Engineer: The target is a DNA-invertase from Vibrionaceae.

Target sequence: MQYGYVVRDNDLGIQTKALNDYGCRDIFDDQDIRQVISRLKPGDTLVVWRLDKLANTIASMQQTLDAIHAAGATVWSMNEKFNSGAASKELLYKLMNVIAAAEK

Starting binder: SEEELENLSAEELVEIIESGRFEPEYIPALRRIYYEVFKELAEEQGVEEVDEEIVDEYADILVDYIAKNRGKNSEKGLAFLDDLLAKFRERVSQ

Co-folded model of the target and the binder:
């Protein structure tokens, strides 16, 4: 199944519109991402407007993506055109790992 | 050695950076890794003949970010990366 995920911040309107225009019928709103992940089944896709709506730091983003993958699901992020089920997850991790190391 | 520097992996660079040993001599390896990542991202997007000058430009932007933010104990890298990726995707789609 395909599910949208939004966070209630200053971008709520943009997120909601983008997901509706994309065709997401089921949108998780104002929920902890960990609770959302616990409901995902193998083959599900979690759709977000931007990656940074899933987490605020590189470390928490990697933890979140790993947890989604462990549930058998994937992420599609519209803004970055990122598909976590494709090779781009590994590519993104390379970028994130170097950035996180440098910022310490 | 020069040969080792040019063949560094992303994982090796992370170790070097985390140990506090990152020096300007590692910049070419970092740039090469980022160049390949951005090129692969464009190919994944379906861009058949990617403009290598755009790929080069975005690799440079990321290298400059790393140099500017090294050691600042910042947590702004994710937002920067998201914005950079989005601009890159748009730029290569023309």
């Amino acid at each position: 199944m395909q599910y949208g995920y939004v966070v209630r911040d200053n971008d709520l309107g943009i997120q909601t519109k983008a997901l509706n225009d994309y065709g997401c019928r089921d949108i998780f709103d104002d929920q902890d991402i960990r609770q959302v992940i616990s409901r995902l089944k193998p083959g599900d896709t979690l759709v977000v407007w931007r990656l940074d709506k899933l987490a605020n730091t590189i470390a928490s983003m990697q933890q979140t993506l790993d947890a989604i993958h462990a549930a058998g699901a994937t992420v599609w992020s519209m803004n970055e055109k990122f598909n976590s089920g494709a090779a781009s997850k590994e590519l993104l991790y390379k970028l994130m790992n170097v950035i996180a190391a440098a910022e310490k | 050695s020069e040969e080792e520097l040019e063949n560094l992996s992303a994982e090796e660079l992370v170790e070097i950076i985390e140990s506090g040993r990152f020096e300007p001599e590692y910049i070419p390896a970092l740039r090469r890794i980022y160049y390949e990542v951005f090129k692969e991202l464009a190919e994944e997007q379906g861009v058949e003949e990617v403009d290598e000058e755009i790929v080069d430009e975005y690799a440079d932007i990321l290298v400059d970010y790393i140099a500017k933010n090294r050691g600042k104990n910042s947590e702004k890298g994710l937002a920067f990366l998201d914005d950079l990726l989005a601009k890159f995707r748009e730029r290569v789609s023309q």

All structures and outcomes here are computed predictions, not measurements.

What does I to L at binder position 17 do?

Analyst: Predicted binding is essentially unchanged. I17 rests against the target's A101 and A102, and leucine keeps both while reaching V98, though a few contacts elsewhere fade. This nonpolar patch seems to accept either shape. I17 stays.

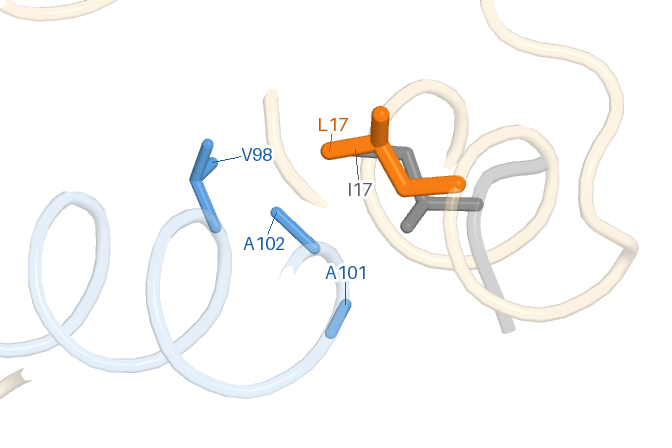
I to L at 17 near the target's V98, A101 and A102, with the old side chain gray, the new one orange and target residues blue. The close-ups each come from a single predicted structure, whose polar contacts are dashed; the text follows the consensus of the predictions, so the two can differ.

Engineer: What about V to I at position 37, L to E at 41, E to N at 75 and L to M at 78?

Analyst: The variant comes out far behind, with no reliable predicted complex, and is dropped. The binder's V37 and L41 had both covered the target's L91, so a charge at 41 may be costly, but the edits cannot be separated.

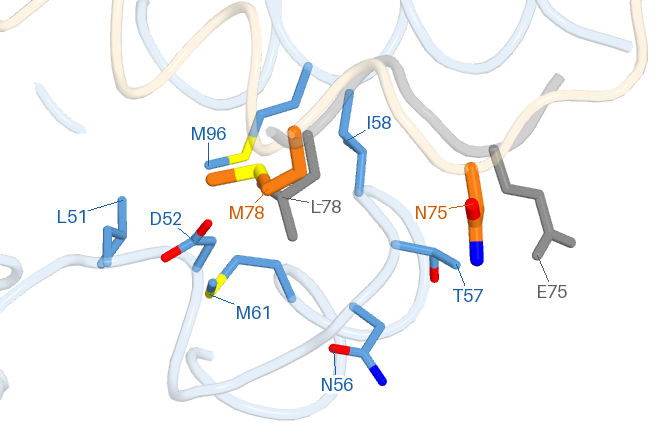
L to M at 78 and E to N at 75, with target residues including N56, T57, I58 and M61.

Engineer: And G to Y at position 77?

Analyst: That is computed to be strongly unfavorable. The binder's G77 hydrogen-bonds through its backbone to the target's E103, and with tyrosine no dependable arrangement emerges. So close an approach probably leaves no room for a ring. Glycine stays.

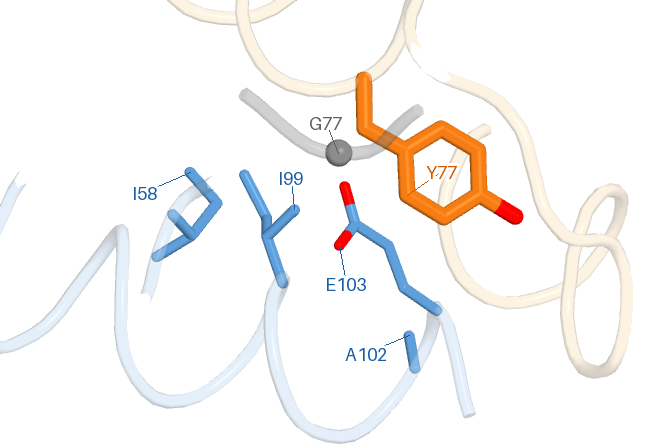
G to Y at 77, with the target's I58, I99, A102 and E103.

Engineer: How does V to N at position 37 fare with A to L at 86?

Analyst: Predicted binding is greatly reduced, so neither is kept. V37 lies against the target's L91, K94 and L95, whereas asparagine retains only L91. Binder residue 86 touches the target's N79 either way. A polar amide on a greasy surface is the likelier problem, though it is not isolated.

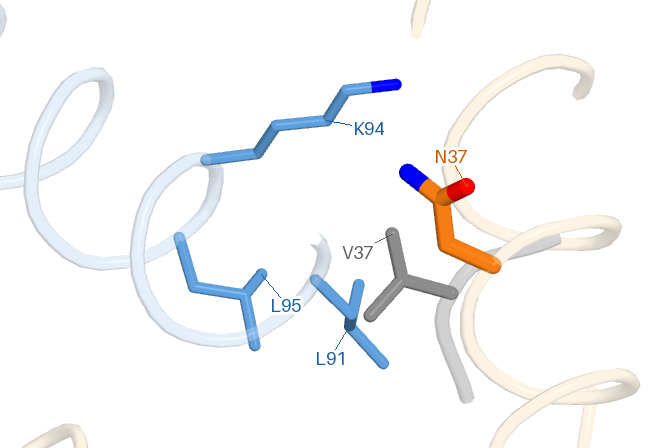
V to N at 37, with the target's L91, K94 and L95.

Engineer: Take Y to Q at position 34, L to Y at 41, L to F at 81 and L to N at 85.

Analyst: The set falls far behind in the prediction and is discarded. Phenylalanine preserves L81's contacts with the target's L92, L95, M96 and I99. The other new side chains only graze the target, where Y34 had met its L95 and V98, L41 its S88 and L91, and L85 its E80. That looser fit may explain the loss.

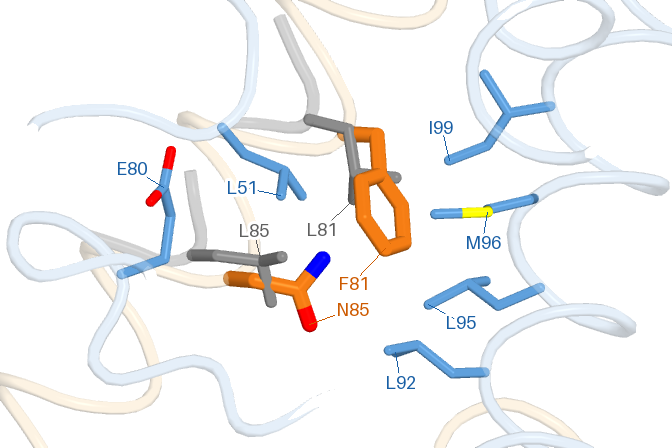
L to F at 81 and L to N at 85, with target residues including E80, L92, L95 and I99.

Engineer: What happens with Y to E at position 65 and E to V at 75?

Analyst: The pair is computed to be highly unfavorable, and the binder's placement becomes uncertain. Y65 had hydrogen-bonded to the target's E103, and E75 had touched its T57. Glutamate at 65 could repel E103, although valine may contribute too. Neither carries forward.

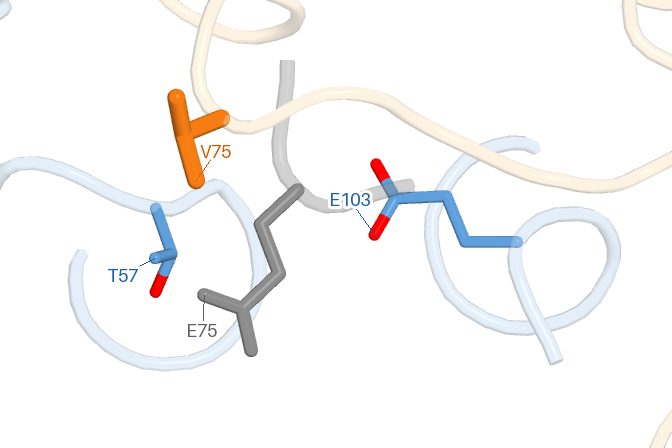
E to V at 75, with the target's T57 and E103.

Engineer: Now L to R at position 41, N to A at 69, L to K at 78 and R to K at 89.

Analyst: Predicted binding drops sharply, with no trustworthy complex, so all are set aside. N69 hardly met the target, while R89 hydrogen-bonded to the backbone of its E80 and K81. Charges replacing the leucines are plausible causes, since L41 sat by the target's L91, and L78 by its I58 and M61.

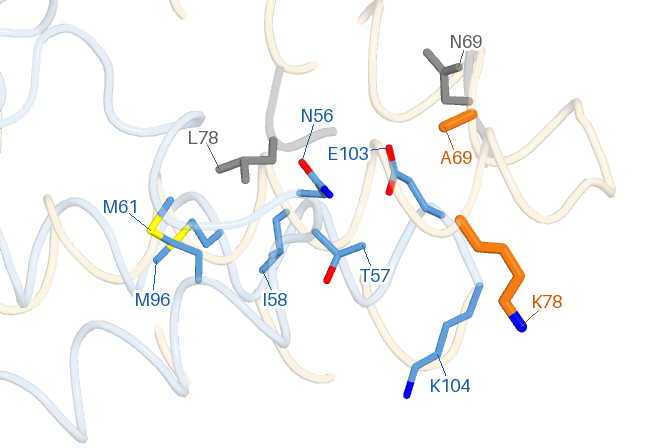
L to K at 78 and N to A at 69, laid onto the earlier design's pose, with target residues including I58, M61 and E103.

Engineer: What about A to S at position 86?

Analyst: Predicted binding is improved, making this the best design so far. Serine touches the target's N79 just as alanine did. Elsewhere, the binder's Y34 gains a hydrogen bond to the backbone of target K94, while Y65 loses its bond to target E103. The contacts offer no clear explanation.

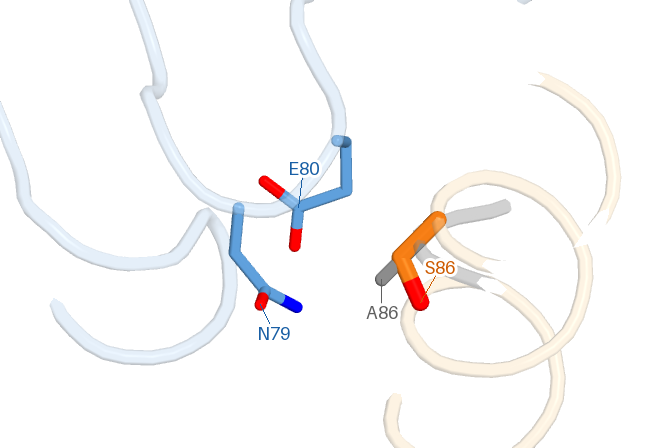
A to S at 86, with the target's N79 and E80.

Engineer: On that design, what about F to L at position 38, E to N at 75, L to M at 78 and R to Q at 89?

Analyst: The variant comes out ahead in the prediction and becomes the best design so far. Flexible M78 keeps the target's I58 and M61, trading D52 for nonpolar M96. N75 touches target T57, where glutamate only brushed the like-charged E103. Q89 adds target E80 to K81, while L38 gives up target L95.

No edit can take sole credit. Since N75 and M78 are tolerated here, the edits at 37 and 41 look more responsible for their earlier combination's loss.

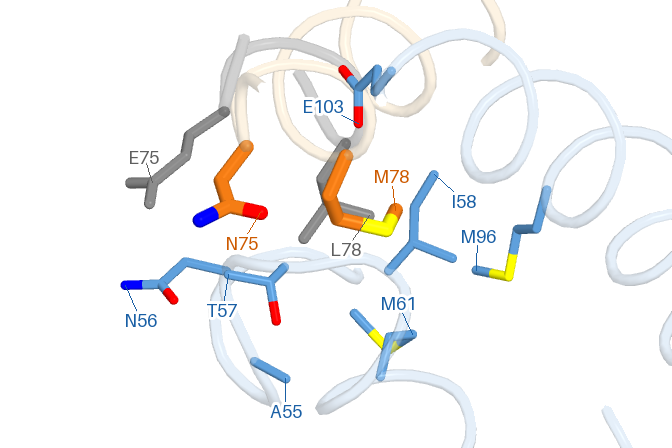
L to M at 78 and E to N at 75, with target residues including T57, I58, M61 and M96.

Engineer: And I to W at position 66?

Analyst: It is computed to be unfavorable. I66 fits against the target's V98, I99 and A102, but tryptophan keeps only A102, and backbone hydrogen bonds from the binder's S74 and K76 to target E103 disappear. The bulky ring may displace the nearby loop. Isoleucine stays.

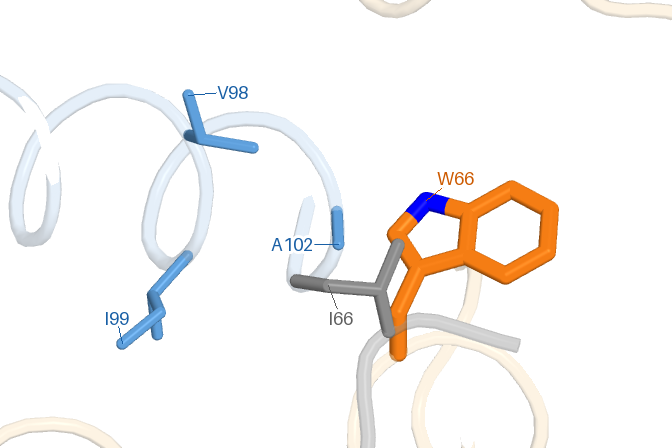
I to W at 66, with the target's V98, I99 and A102.

Engineer: What does E to R at position 18 do?

Analyst: Predicted binding is about the same. Arginine still touches the target's A101 but loses glutamate's salt bridge to its K104, suggesting that this charge pair contributes little. E18 remains.

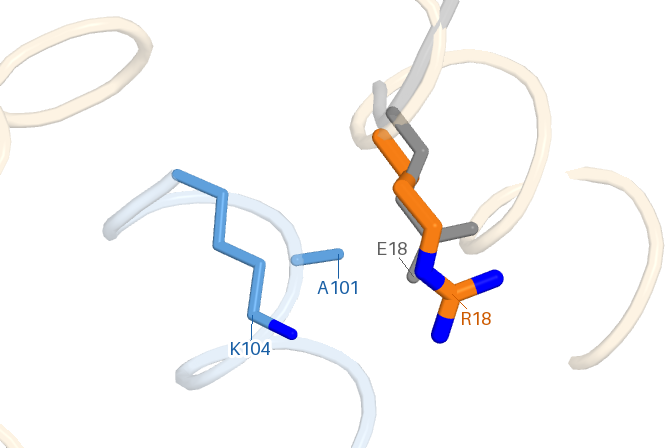
E to R at 18, with the target's A101 and K104.

Engineer: How about Y to H at position 34 with M to R at 78?

Analyst: They land far behind in the prediction, without a credible docked structure, and are dropped. Y34 had covered the target's L95 and V98, and M78 its I58, M61 and M96. Both replacements are more polar, so either could disrupt these hydrophobic contacts.

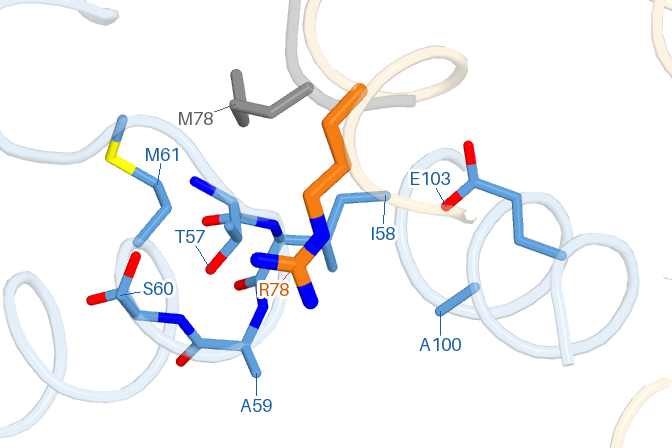
M to R at 78, laid onto the earlier design's pose, with target residues including T57, I58 and M61.

Engineer: Consider E to K at position 40, L to H at 41, Q to L at 45 and N to Q at 73.

Analyst: Predicted binding is much reduced, and none is retained. K40 still touches the target's L91, and Q73 keeps the backbone bond to its E103. However, H41 only skims the target where leucine met S88 and L91, and L45 cannot make glutamine's hydrogen bond to the backbone of target K81. Either loss could matter.

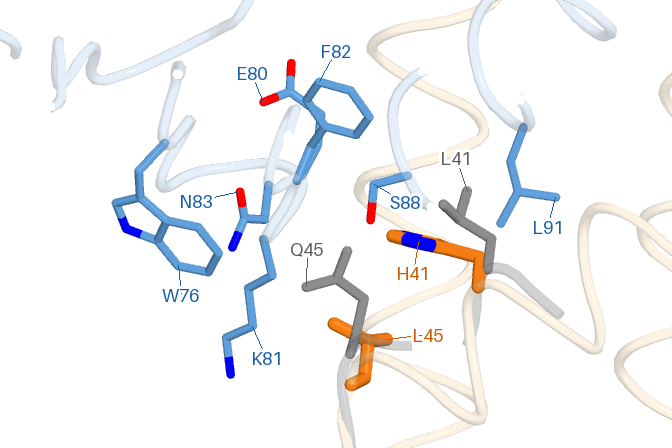
L to H at 41 and Q to L at 45, with target residues including K81, S88 and L91.

Engineer: And N to G at position 73?

Analyst: It comes out level in the prediction. The hydrogen bond to the target's E103 joins backbone to backbone and survives with glycine, so the side chain appears dispensable. N73 stays.

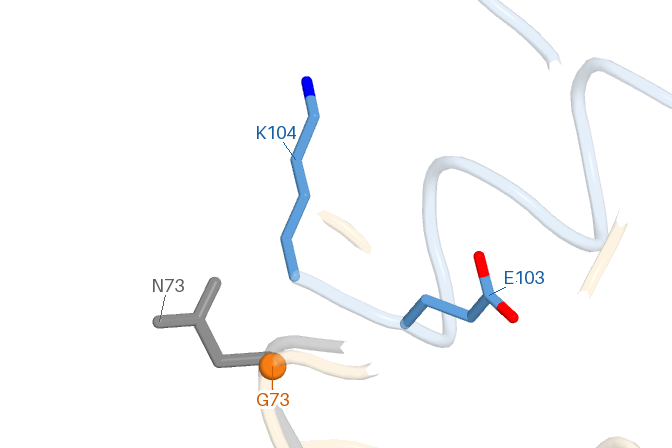
N to G at 73, with the target's E103 and K104.

Engineer: What about D to S at position 82 with F to L at 88?

Analyst: The pair is computed to be favorable and becomes the best design so far. The binder's D82 formed a salt bridge with the target's R50 but sat near its acidic D52 and E80. Serine gives up that bridge, keeps the hydrogen bond to D52's backbone and adds one to E80. Relieving repulsion may help. Binder residue 88 has no lasting target contact either way, though an indirect effect remains possible.

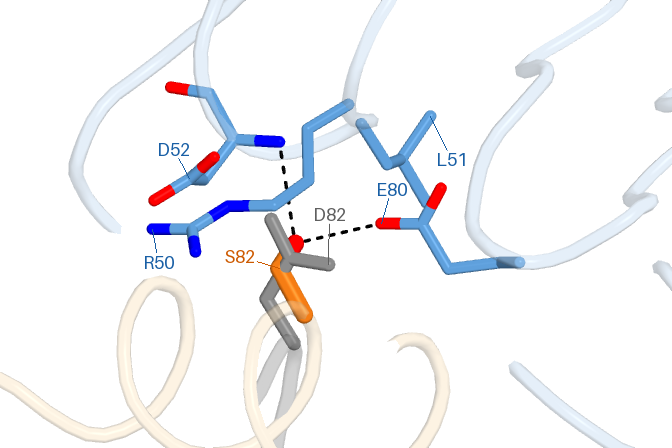
D to S at 82, with the target's R50, L51, D52 and E80.

Engineer: What happens with E to A at position 44?

Analyst: Predicted binding falls steeply. E44 hydrogen-bonds to the backbone of the target's A87 and S88, and to the S88 side chain. Alanine makes none of these bonds and scarcely reaches S88. The carboxylate probably anchors the start of that target helix, and it stays.

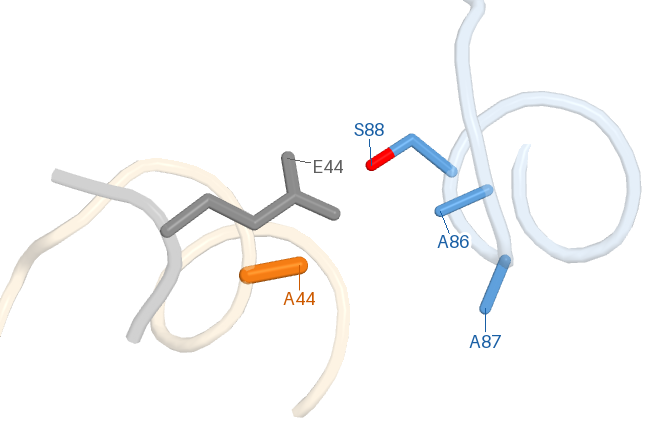
E to A at 44, with the target's A86, A87 and S88.

Engineer: And A to Y at position 10 with S to Y at 82?

Analyst: The variant comes out far behind in the prediction and is not kept. Y10 retains alanine's contact with the target's K94 and adds a hydrogen bond to its N97. Y82 loses serine's bonds to target D52 and E80, and its contact with R50. The ring may be too large there, though either edit could be responsible.

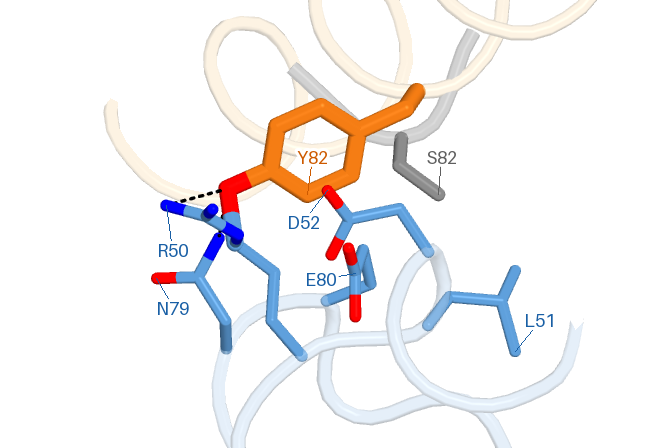
S to Y at 82, with target residues including R50, D52 and E80.

Engineer: Which design is best overall?

Analyst: The one carrying L38, N75, M78, S82, S86, L88 and Q89. It comes out far ahead of the start, with a confidently predicted interface.

Final binder: SEEELENLSAEELVEIIESGRFEPEYIPALRRIYYEVLKELAEEQGVEEVDEEIVDEYADILVDYIAKNRGKNSNKGMAFLSDLLSKLQERVSQ

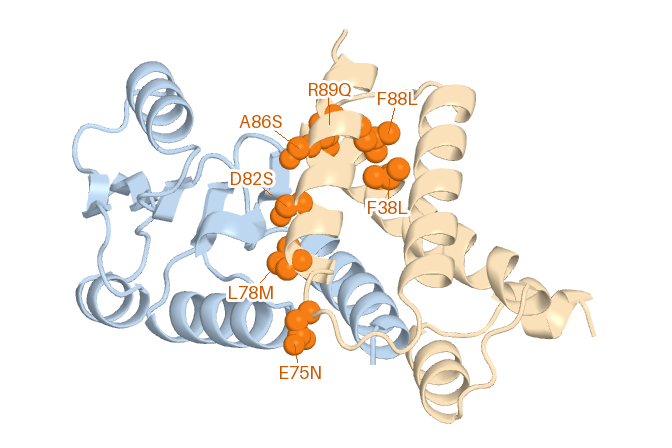
The whole final complex, with the target pale blue, the binder pale orange and side chains that differ from the start as orange spheres.

Engineer: What does this target want from a binder?

Analyst: The predictions favor moderately sized hydrophobic side chains along the target helix running from L91 to A102, supplied by the binder's V14, I17, V37, I66 and L81. Binder L41 sits near the start of that helix, and M78 covers the target's I58, M61 and M96.

Around this core, they favor glutamate at binder position 44 for the target's A87 and S88, and glycine at 77 beside its E103. Small, neutral serine appears to suit 82, near the target's D52 and E80. Serine is also favored at 86, for unclear reasons, while 18 and 73 tolerate change.

The predictions argue against removing the carboxylate at 44 or placing bulky rings at 66 and 77. Less certainly, because those edits came in groups, they discourage a ring at 82 and polar or charged side chains at 37, 41 and 78.